# Shaping a nanobody against D,D-heptose 1,7-bisphosphate phosphatase

The target is D,D-heptose 1,7-bisphosphate phosphatase from Rhizobiaceae.

Target sequence: MNLHRVTSSKFETPQKVIFLDRDGTIIVDKNYLSRPEDVELEIGCVEGLTKFSKAGYLLIGVTNQSGVGRGFFGLADVDQCNNRVESLLSPHGIYVSAWYICPHRPEEDCNCRKPRSGLVEQAEAIVSIDYSRSFVIGDKDADVMLGRNCGMESILVLSGAGRLHLEWAREHGYMTAATLDDAADLILSSPGI

Starting nanobody, numbered sequentially along its chain: QVKLEESGGGLVQAGGSLRLSCAASGRTSGVFLMGWFRQTPGKERELVAAIFLRVGLTHYADSVKGRFTISRDNAKSTVYLQMNSLKPEDTAVYYCAAVDSYSPGFYWGPGTQVTVSS

Structure prediction before any mutation:
């Protein structure tokens, strides 16, 4: 495999980014989802992502897909499901600009499985990120910790697995929101945003 | 795995135009960014233009702004570089590049020569 890192310019202006988990955040968590026809948008997803898009945020998906490393499905299945997500969002004028995916089992000890920073590092190789105005939003403690590990604020959404992490988030003072729509309201209500 | 194939290079007089094409094949559904780099002998590859395939966001090197336009045809998994008002300084090997969701770095095409004569 002959992959080269680029030493030339990336997008010069730092971007405000929302890093989004997929399962339980953008779409209903279906446990090892592998078929595009099973993709279903979460409540509040369209409303929240519309607000972020109108406010000039770049939307980037970051997802752990251990089903690939476990042999339950292949990379083509992940691509097809993500394309279905895009087809459900595009009629609303919403586009996820990039998907970064960890295909590994937890036991493989890779650098890209959230909360490790590898997926955000891959995004930064392409786009300059304004970390102080960027967020990680997801339904698991791994999503909240990804933001902390990369110097970004995080919001735990209570869809998907989020309620399992709610007490933990409150004990540590991490931000929570019932849905992506509520998360957008929290982020966008700040005067300096 | 993604394979890239460029076409449209050649010899052109200064002030003329060329259109480069890059067709992607293989597992293209995971590709979200494509673009063009160029290289002259003894120098590093430099970014010319790039496009995020879904959102259509583009980026251009300062040296080509207003003269070059990147576009895409997602149904054909193809991107184009329209090069107008060509200058001798644009002479280079032009490489198509792509980024997918799984691997750090770029996939590269074999390159196509563009030669602009004065």
């Amino acid at each position: 495999m002959n992959l080269h890192r680029v030493t030339s310019s990336k997008f010069e202006t730092p971007q405000k980014v929302i890093f989004l988990d997929r399962d339980g955040t953008i779409i209903v968590d279906k446990n090892y989802l592998s078929r595009p026809e099973d993709v279903e948008l979460e409540i509040g997803c369209v409303e929240g992502l519309t607000k972020f898009s109108k406010a000039g945020y770049l939307l980037i998906g970051v997802t752990n897909q251990s089903g690939v490393g476990r042999g339950f499905f292949g990379l083509a299945d992940v691509d097809q499901c993500n394309n279905r997500v895009e087809s459900l969002l595009s009629p609303h004028g919403i586009y996820v600009s990039a998907w970064y995916i960890c295909p590994h089992r937890p036991e493989e000890d890779c650098n890209c499985r959230k909360p490790r920073s590898g997926l955000v590092e891959q995004a930064e190789a392409i786009v300059s990120i304004d970390y102080s105005r960027s967020f990680v939003i997801g339904d698991k403690d791994a999503d909240v910790m990804l933001g902390r590990n990369c110097g970004m604020e995080s919001i735990l959404v209570l869809s998907g697995a989020g309620r399992l992490h709610l007490e933990w988030a409150r004990e540590h003072g991490y931000m929570t929101a019932a849905t992506l729509d509520d998360a957008a309201d929290l982020i966008l209500s700040s005067p300096g945003i | 795995q993604v394979k890239l194939e460029e076409s449209g290079g050649g010899l052109v007089q200064a002030g003329g135009s060329l259109r480069l094409s890059c067709a992607a094949s293989g597992r293209t559904s995971g590709v979200f960014l494509m673009g063009w780099f160029r290289q002259t002998p003894g120098k590093e590859r430099e970014l010319v233009a790039a496009i995020f395939l879904r959102v259509g966001l583009t980026h251009y090197a300062d040296s080509v702004k207003g003269r070059f336009t990147i576009s895409r045809d997602n149904a054909k998994s193809t991107v184009y570089l329209q090069m107008n008002s060509l200058k001798p300084e644009d002479t280079a090997v032009y490489y198509c590049a792509a980024v997918d969701s799984y691997s750090p770095g770029f996939y590269w095409g074999p390159g196509t020569q563009v030669t602009v004569s004065s």

Every structure and outcome here is a computed prediction, and none has been measured in an experiment.

## The CDR2 and CDR3 loops

The binder's R54 lies against target E86, its L57 rests on target F11, and its G105 grazes target H4. What follows from making R54→T, L57→W and G105→P together?

The combination is computed to be strongly unfavorable, so the starting sequence remains the working design. The mutant cannot be placed reliably on the target. A bulky tryptophan may crowd CDR2, or proline may restrict CDR3, but no single replacement can be blamed.

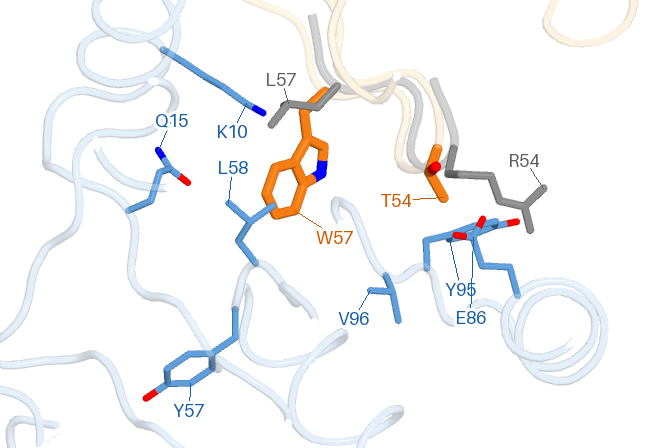
R54→T and L57→W are shown near target K10, E86 and Y95, with old side chains in gray, new ones in orange and target residues in blue. In every panel, a dashed line is a polar contact in that particular model; the discussion ignores those that don't recur across predictions.

In CDR3, Y102 sits against target L75, D79 and I101, hydrogen bonding to D79 and the L75 backbone. The binder's F106 touches target V6 and shares a backbone hydrogen bond with target H4. How does a mutant with Y102→F and F106→N fare?

This pair is predicted to be very harmful and is dropped. No dependable complex emerges. Phenylalanine lacks tyrosine's hydrogen-bonding hydroxyl, and asparagine offers a valine little nonpolar surface, so either loss could matter.

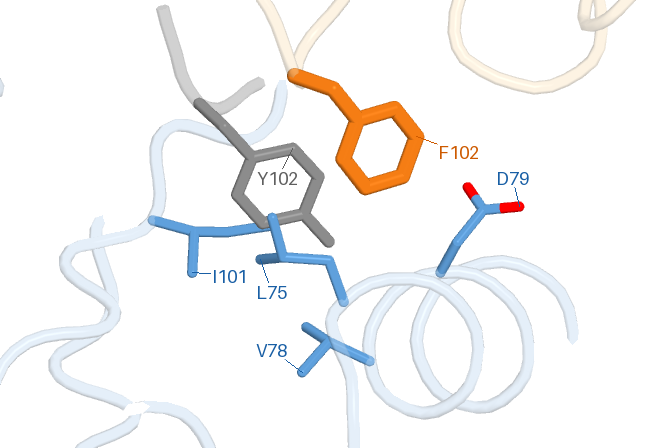
Y102→F is shown beside target L75, V78, D79 and I101.

## CDR1 and the surface around target Y100 and I126

The binder's F32 lies on A98 and Y100 in a target strand, while its G105 only brushes target H4. What do F32→H and G105→L do?

They are computed to be favorable, and both enter the working design. H32 keeps the same partners, L105 reaches target L3 and R5, and framework E44 loses its hydrogen bond to target T7. Histidine may suit the strand as a flat but more polar ring, or leucine may add useful nonpolar contact; this mutant does not separate the two.

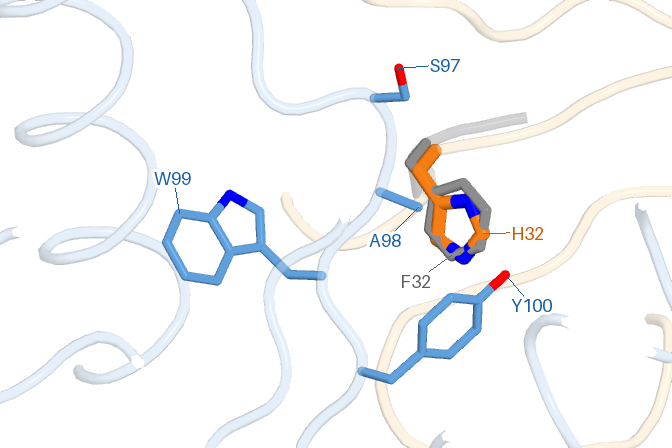
F32→H is shown against target S97, A98, W99 and Y100.

Next door in CDR1, L33 touches the hydrophobic target residues F11 and I126. What is the effect of L33→F alone?

The replacement is predicted to be helpful and is carried forward. F33 meets the same residues, although the binder gives up F52's contact with target V127 and a hydrogen bond from R54 to target N83. The broad aromatic ring probably fills this nonpolar space more fully than leucine does.

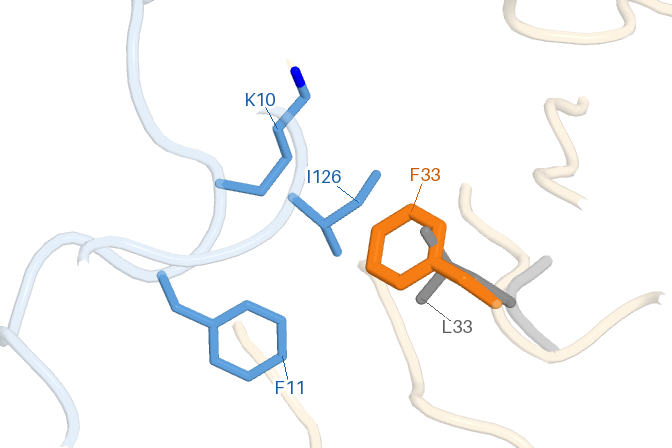
L33→F is shown with target K10, F11 and I126.

## CDR2 beside target Y95 and S97

The binder's V55 leans on target Y95. Does V55→I, which adds one carbon, change the prediction?

It is predicted to be harmless but brings no clear gain, so the working design keeps valine. I55 touches target S97 as well as Y95, and binder F52 regains target V127. The site appears to have spare room, though filling it earns little.

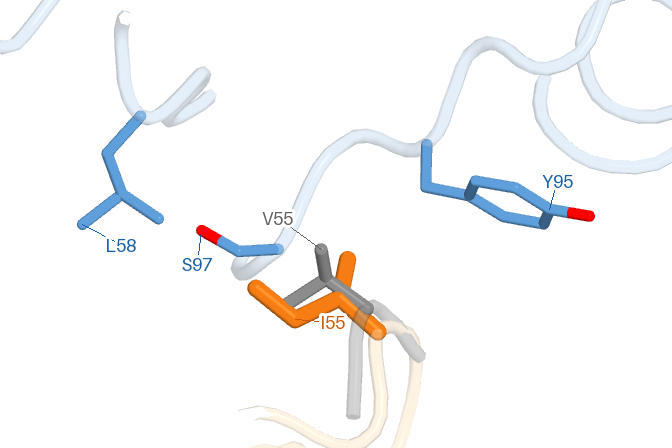
V55→I is shown near target L58, Y95 and S97.

Along CDR2, R54 contacts target E86, V55 contacts target Y95, and H59 contacts target F11. What comes of R54→F, V55→F and H59→N?

The mutant is computed to be unfavorable and is set aside. F54 only skims target N83, Y95, V96 and S97, with no firm contact to E86. F55 lies on target Y95 and S97, and N59 still meets target F11. Adjacent rigid rings may fit poorly here, though the loss of histidine could also contribute.

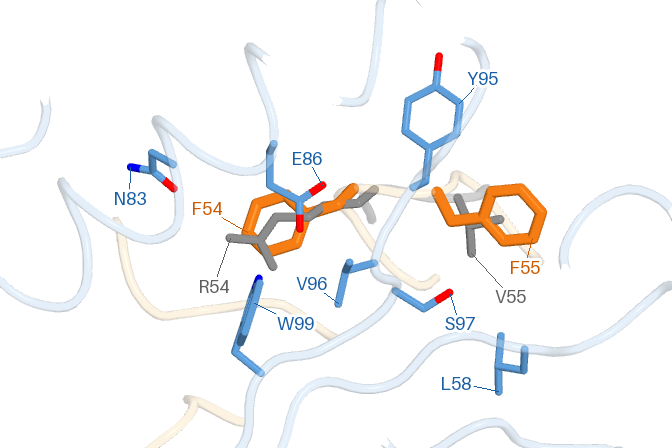
R54→F and V55→F are shown among target N83, E86, Y95 and S97.

With binder R54 still against target E86, V55 against target Y95 and L57 against target F11, what happens on making R54→L, V55→I and L57→V?

Together these are predicted to be helpful, and the mutant becomes the working design. L54 spans target E86, S97 and A98, I55 covers target Y95 and S97, and V57 has no lasting partner. Binder Y102 gains target P103, while binder H59, L105 and F106 lose target F11, L3 and I126, respectively.

Since V55→I made little difference alone, the gain probably involves the other replacements. Leucine at 54 plausibly settles against the strand better than a long arginine or a rigid ring, but its effect is not isolated.

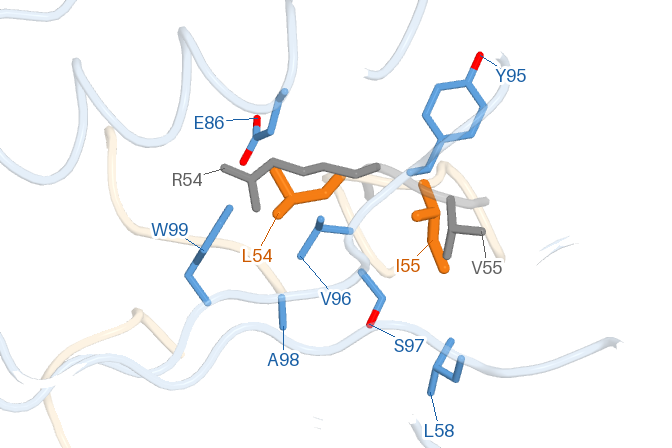
R54→L and V55→I are shown with target E86, Y95, S97 and A98.

## CDR3 between the target's N-terminus and helices

The backbone of binder G30 hydrogen bonds to target D79. In CDR3, L105 just reaches target N2, and Y107 has no consistent target contact. How do G30→R, L105→Q and Y107→W turn out?

The computed effect is strongly unfavorable, and none is kept. With no reliable binding arrangement to inspect, one possibility is that CDR1 needs glycine's backbone freedom to approach D79. The CDR3 replacements could equally be responsible.

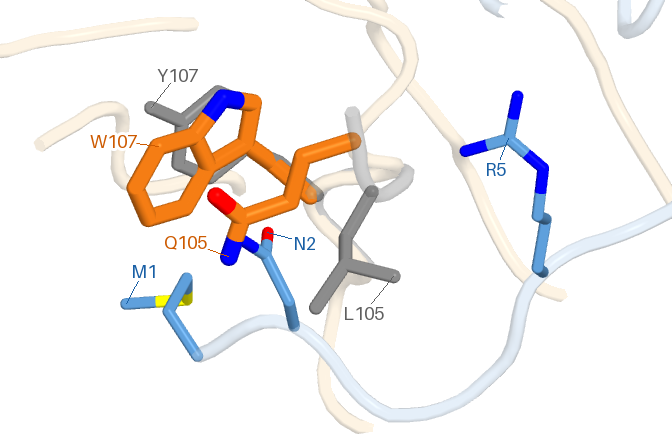
L105→Q and Y107→W are overlaid on the earlier design's pose near target M1, N2 and R5.

Binder Y102 hydrogen bonds to target L75 and D79 and also touches target I101 and P103. Binder P104 rests on target Q122, and F106 on target V6. What results from Y102→W, P104→K and F106→T?

These are predicted to be very harmful, leaving the working design unchanged. The mutant's position on the target is uncertain. It removes the tyrosine hydroxyl, proline's rigidity and the ring beside V6 all at once, and any of these may support the interface.

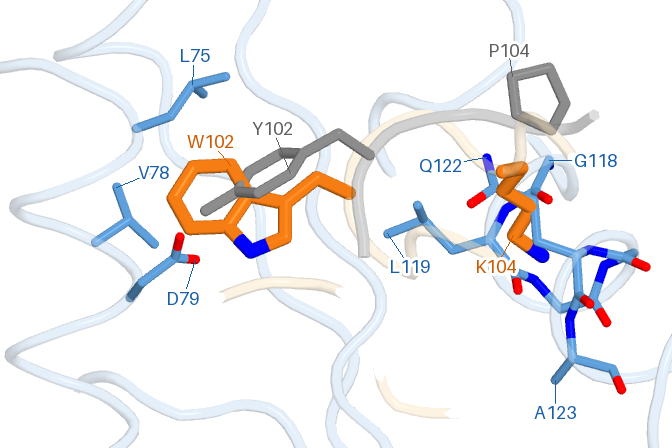
Y102→W and P104→K are overlaid on the earlier design's pose beside target L75, D79 and Q122.

Binder L105 makes only glancing contact with target N2. What if L105→G restores the starting residue?

The reversal is computed to be neutral, and leucine stays. G105 has no persistent partner, while binder R45 picks up target H4 and binder H59 regains target F11. Leucine therefore seems to contribute little in this design, whatever it did when it arrived with H32.

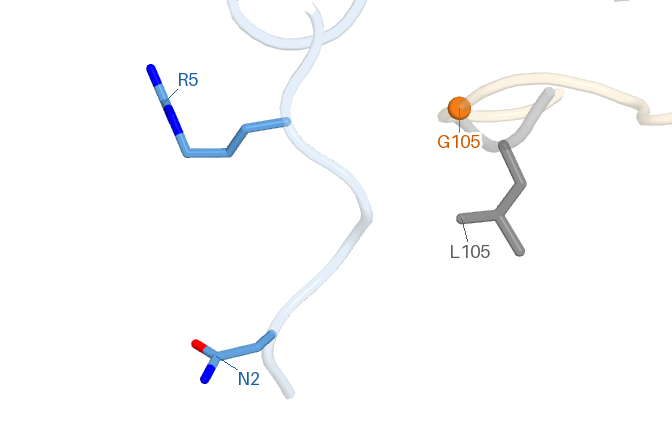
L105→G is shown near target N2 and R5.

## The target strand from W99 to I101 and nearby I126

Binder R27 touches target L75. Binder S101 nestles against target W99 and I101, hydrogen bonding to the W99 backbone and pairing its own backbone with that of I101. What do R27→K and S101→H bring?

They are computed to be strongly unfavorable and are discarded. No trustworthy complex is predicted. Lysine preserves arginine's charge, so suspicion falls more on histidine, which may be too large for serine's place, though the pair cannot establish that.

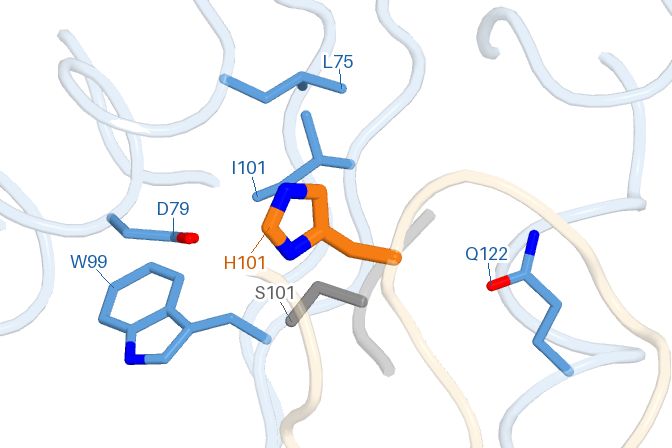
S101→H is shown with target L75, D79, W99 and I101.

The binder's F33 presses on target I126, and its I55 on target Y95 and S97. How does the design respond to F33→P and I55→V?

The mutant is predicted to be very harmful to binding and is not adopted. Its placement is unresolved. Valine and isoleucine were earlier about equivalent at 55, which points toward proline: it removes both the aromatic ring and a backbone NH, and may distort CDR1.

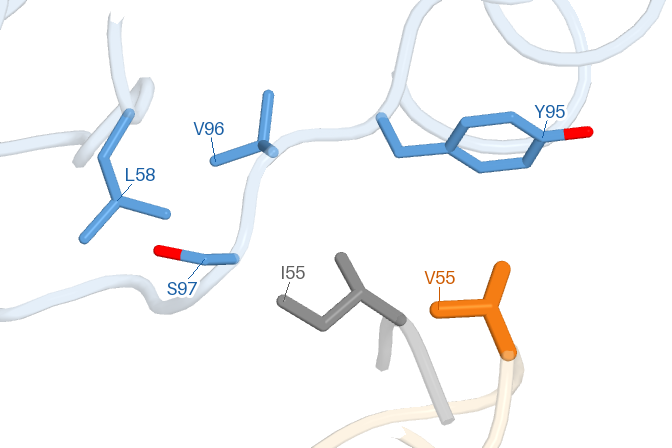
I55→V is overlaid on the earlier design's pose near target L58, Y95 and S97.

Binder S101 hydrogen bonds to the target backbone at W99 and I101. What does S101→D do by itself?

This single replacement is computed to be strongly unfavorable, so serine stays. The mutant finds no convincing fit. Serine's small hydroxyl can donate a hydrogen bond to a backbone carbonyl, whereas aspartate is larger, charged and normally unable to donate. A tight site would explain both this result and the histidine mutant.

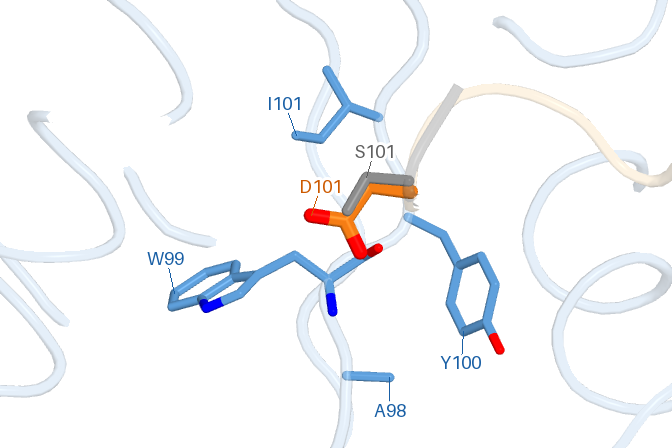
S101→D is overlaid on the earlier design's pose beside target A98, W99, Y100 and I101.

Binder F33 makes a nonpolar contact with target I126. How does F33→I, another hydrophobic choice, compare?

It is predicted to be very harmful, and phenylalanine is retained. No well-defined complex results. Because leucine supported a modelled interface in earlier designs, shape probably matters as well as hydrophobicity: isoleucine branches next to the backbone and may crowd its neighbors without matching the ring's reach.

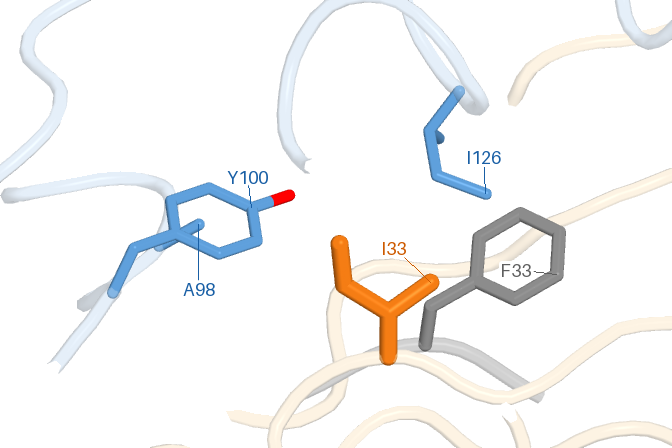
F33→I is shown with target A98, Y100 and I126.

## CDR3 near target Q122 and V6

Binder S103 lightly brushes target Q122, and binder Y107 has no regular partner on the target. What is the effect of S103→A with Y107→L?

The pair is computed to be strongly unfavorable and is left behind. A103 still brushes Q122 and L107 still lacks a partner, so the contacts do not explain the result. One or both original residues may help shape CDR3.

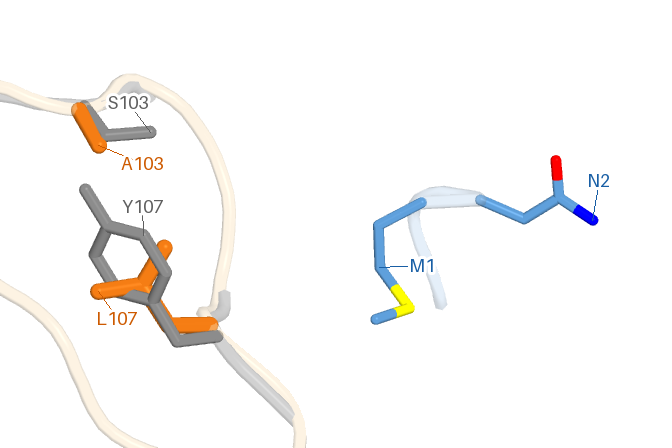
S103→A and Y107→L are shown with target M1 and N2.

With binder S103 at the edge of target Q122 and binder F106 against target V6, what follows from S103→P and F106→Y?

The replacements are predicted to be very harmful, and the working design stands. The mutant cannot be positioned with confidence. Proline may bend the loop unsuitably, or the added hydroxyl may sit poorly in a nonpolar spot; neither is tested alone.

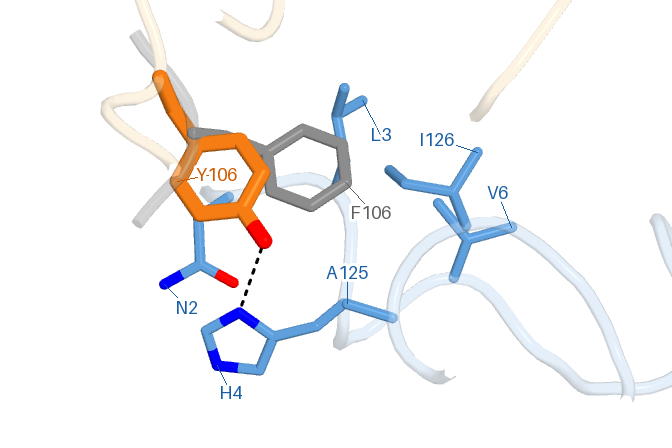
F106→Y is shown among target L3, H4, V6 and I126.

## The interface as a whole

The best design carries F32→H, L33→F, R54→L, V55→I, L57→V and G105→L. It is computed to be far more favorable than the start, with moderate confidence in its predicted interface.

Its sequence is: QVKLEESGGGLVQAGGSLRLSCAASGRTSGVHFMGWFRQTPGKERELVAAIFLLIGVTHYADSVKGRFTISRDNAKSTVYLQMNSLKPEDTAVYYCAAVDSYSPLFYWGPGTQVTVSS

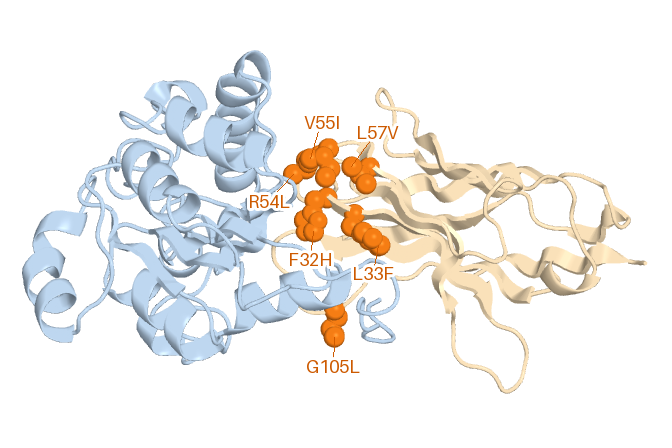
The whole complex is shown with the target in pale blue, the binder in pale orange and side chains that differ from the start as orange spheres.

The predictions most clearly favor a small, neutral serine at binder position 101, against the backbone of target W99 and I101, and an aromatic phenylalanine at 33, against target I126. Single replacements argue against aspartate at 101 and isoleucine at 33.

On the less direct evidence of combined replacements, they favor medium aliphatic side chains at binder positions 54 and 55, along target E86, Y95, S97 and A98, and accommodate histidine at 32, over target A98 and Y100. They also support keeping binder G30 and Y102 for hydrogen bonds to target D79, and binder F106 for nonpolar contact with target V6.

Binder position 105 accepts either leucine or glycine. Mutants that introduce prolines or add aromatic bulk to CDR2 are all disfavored, although each carries other changes too. Even residues with little target contact call for care, since the predictions strongly favor keeping the binder's S103 and Y107 over replacing them with alanine and leucine.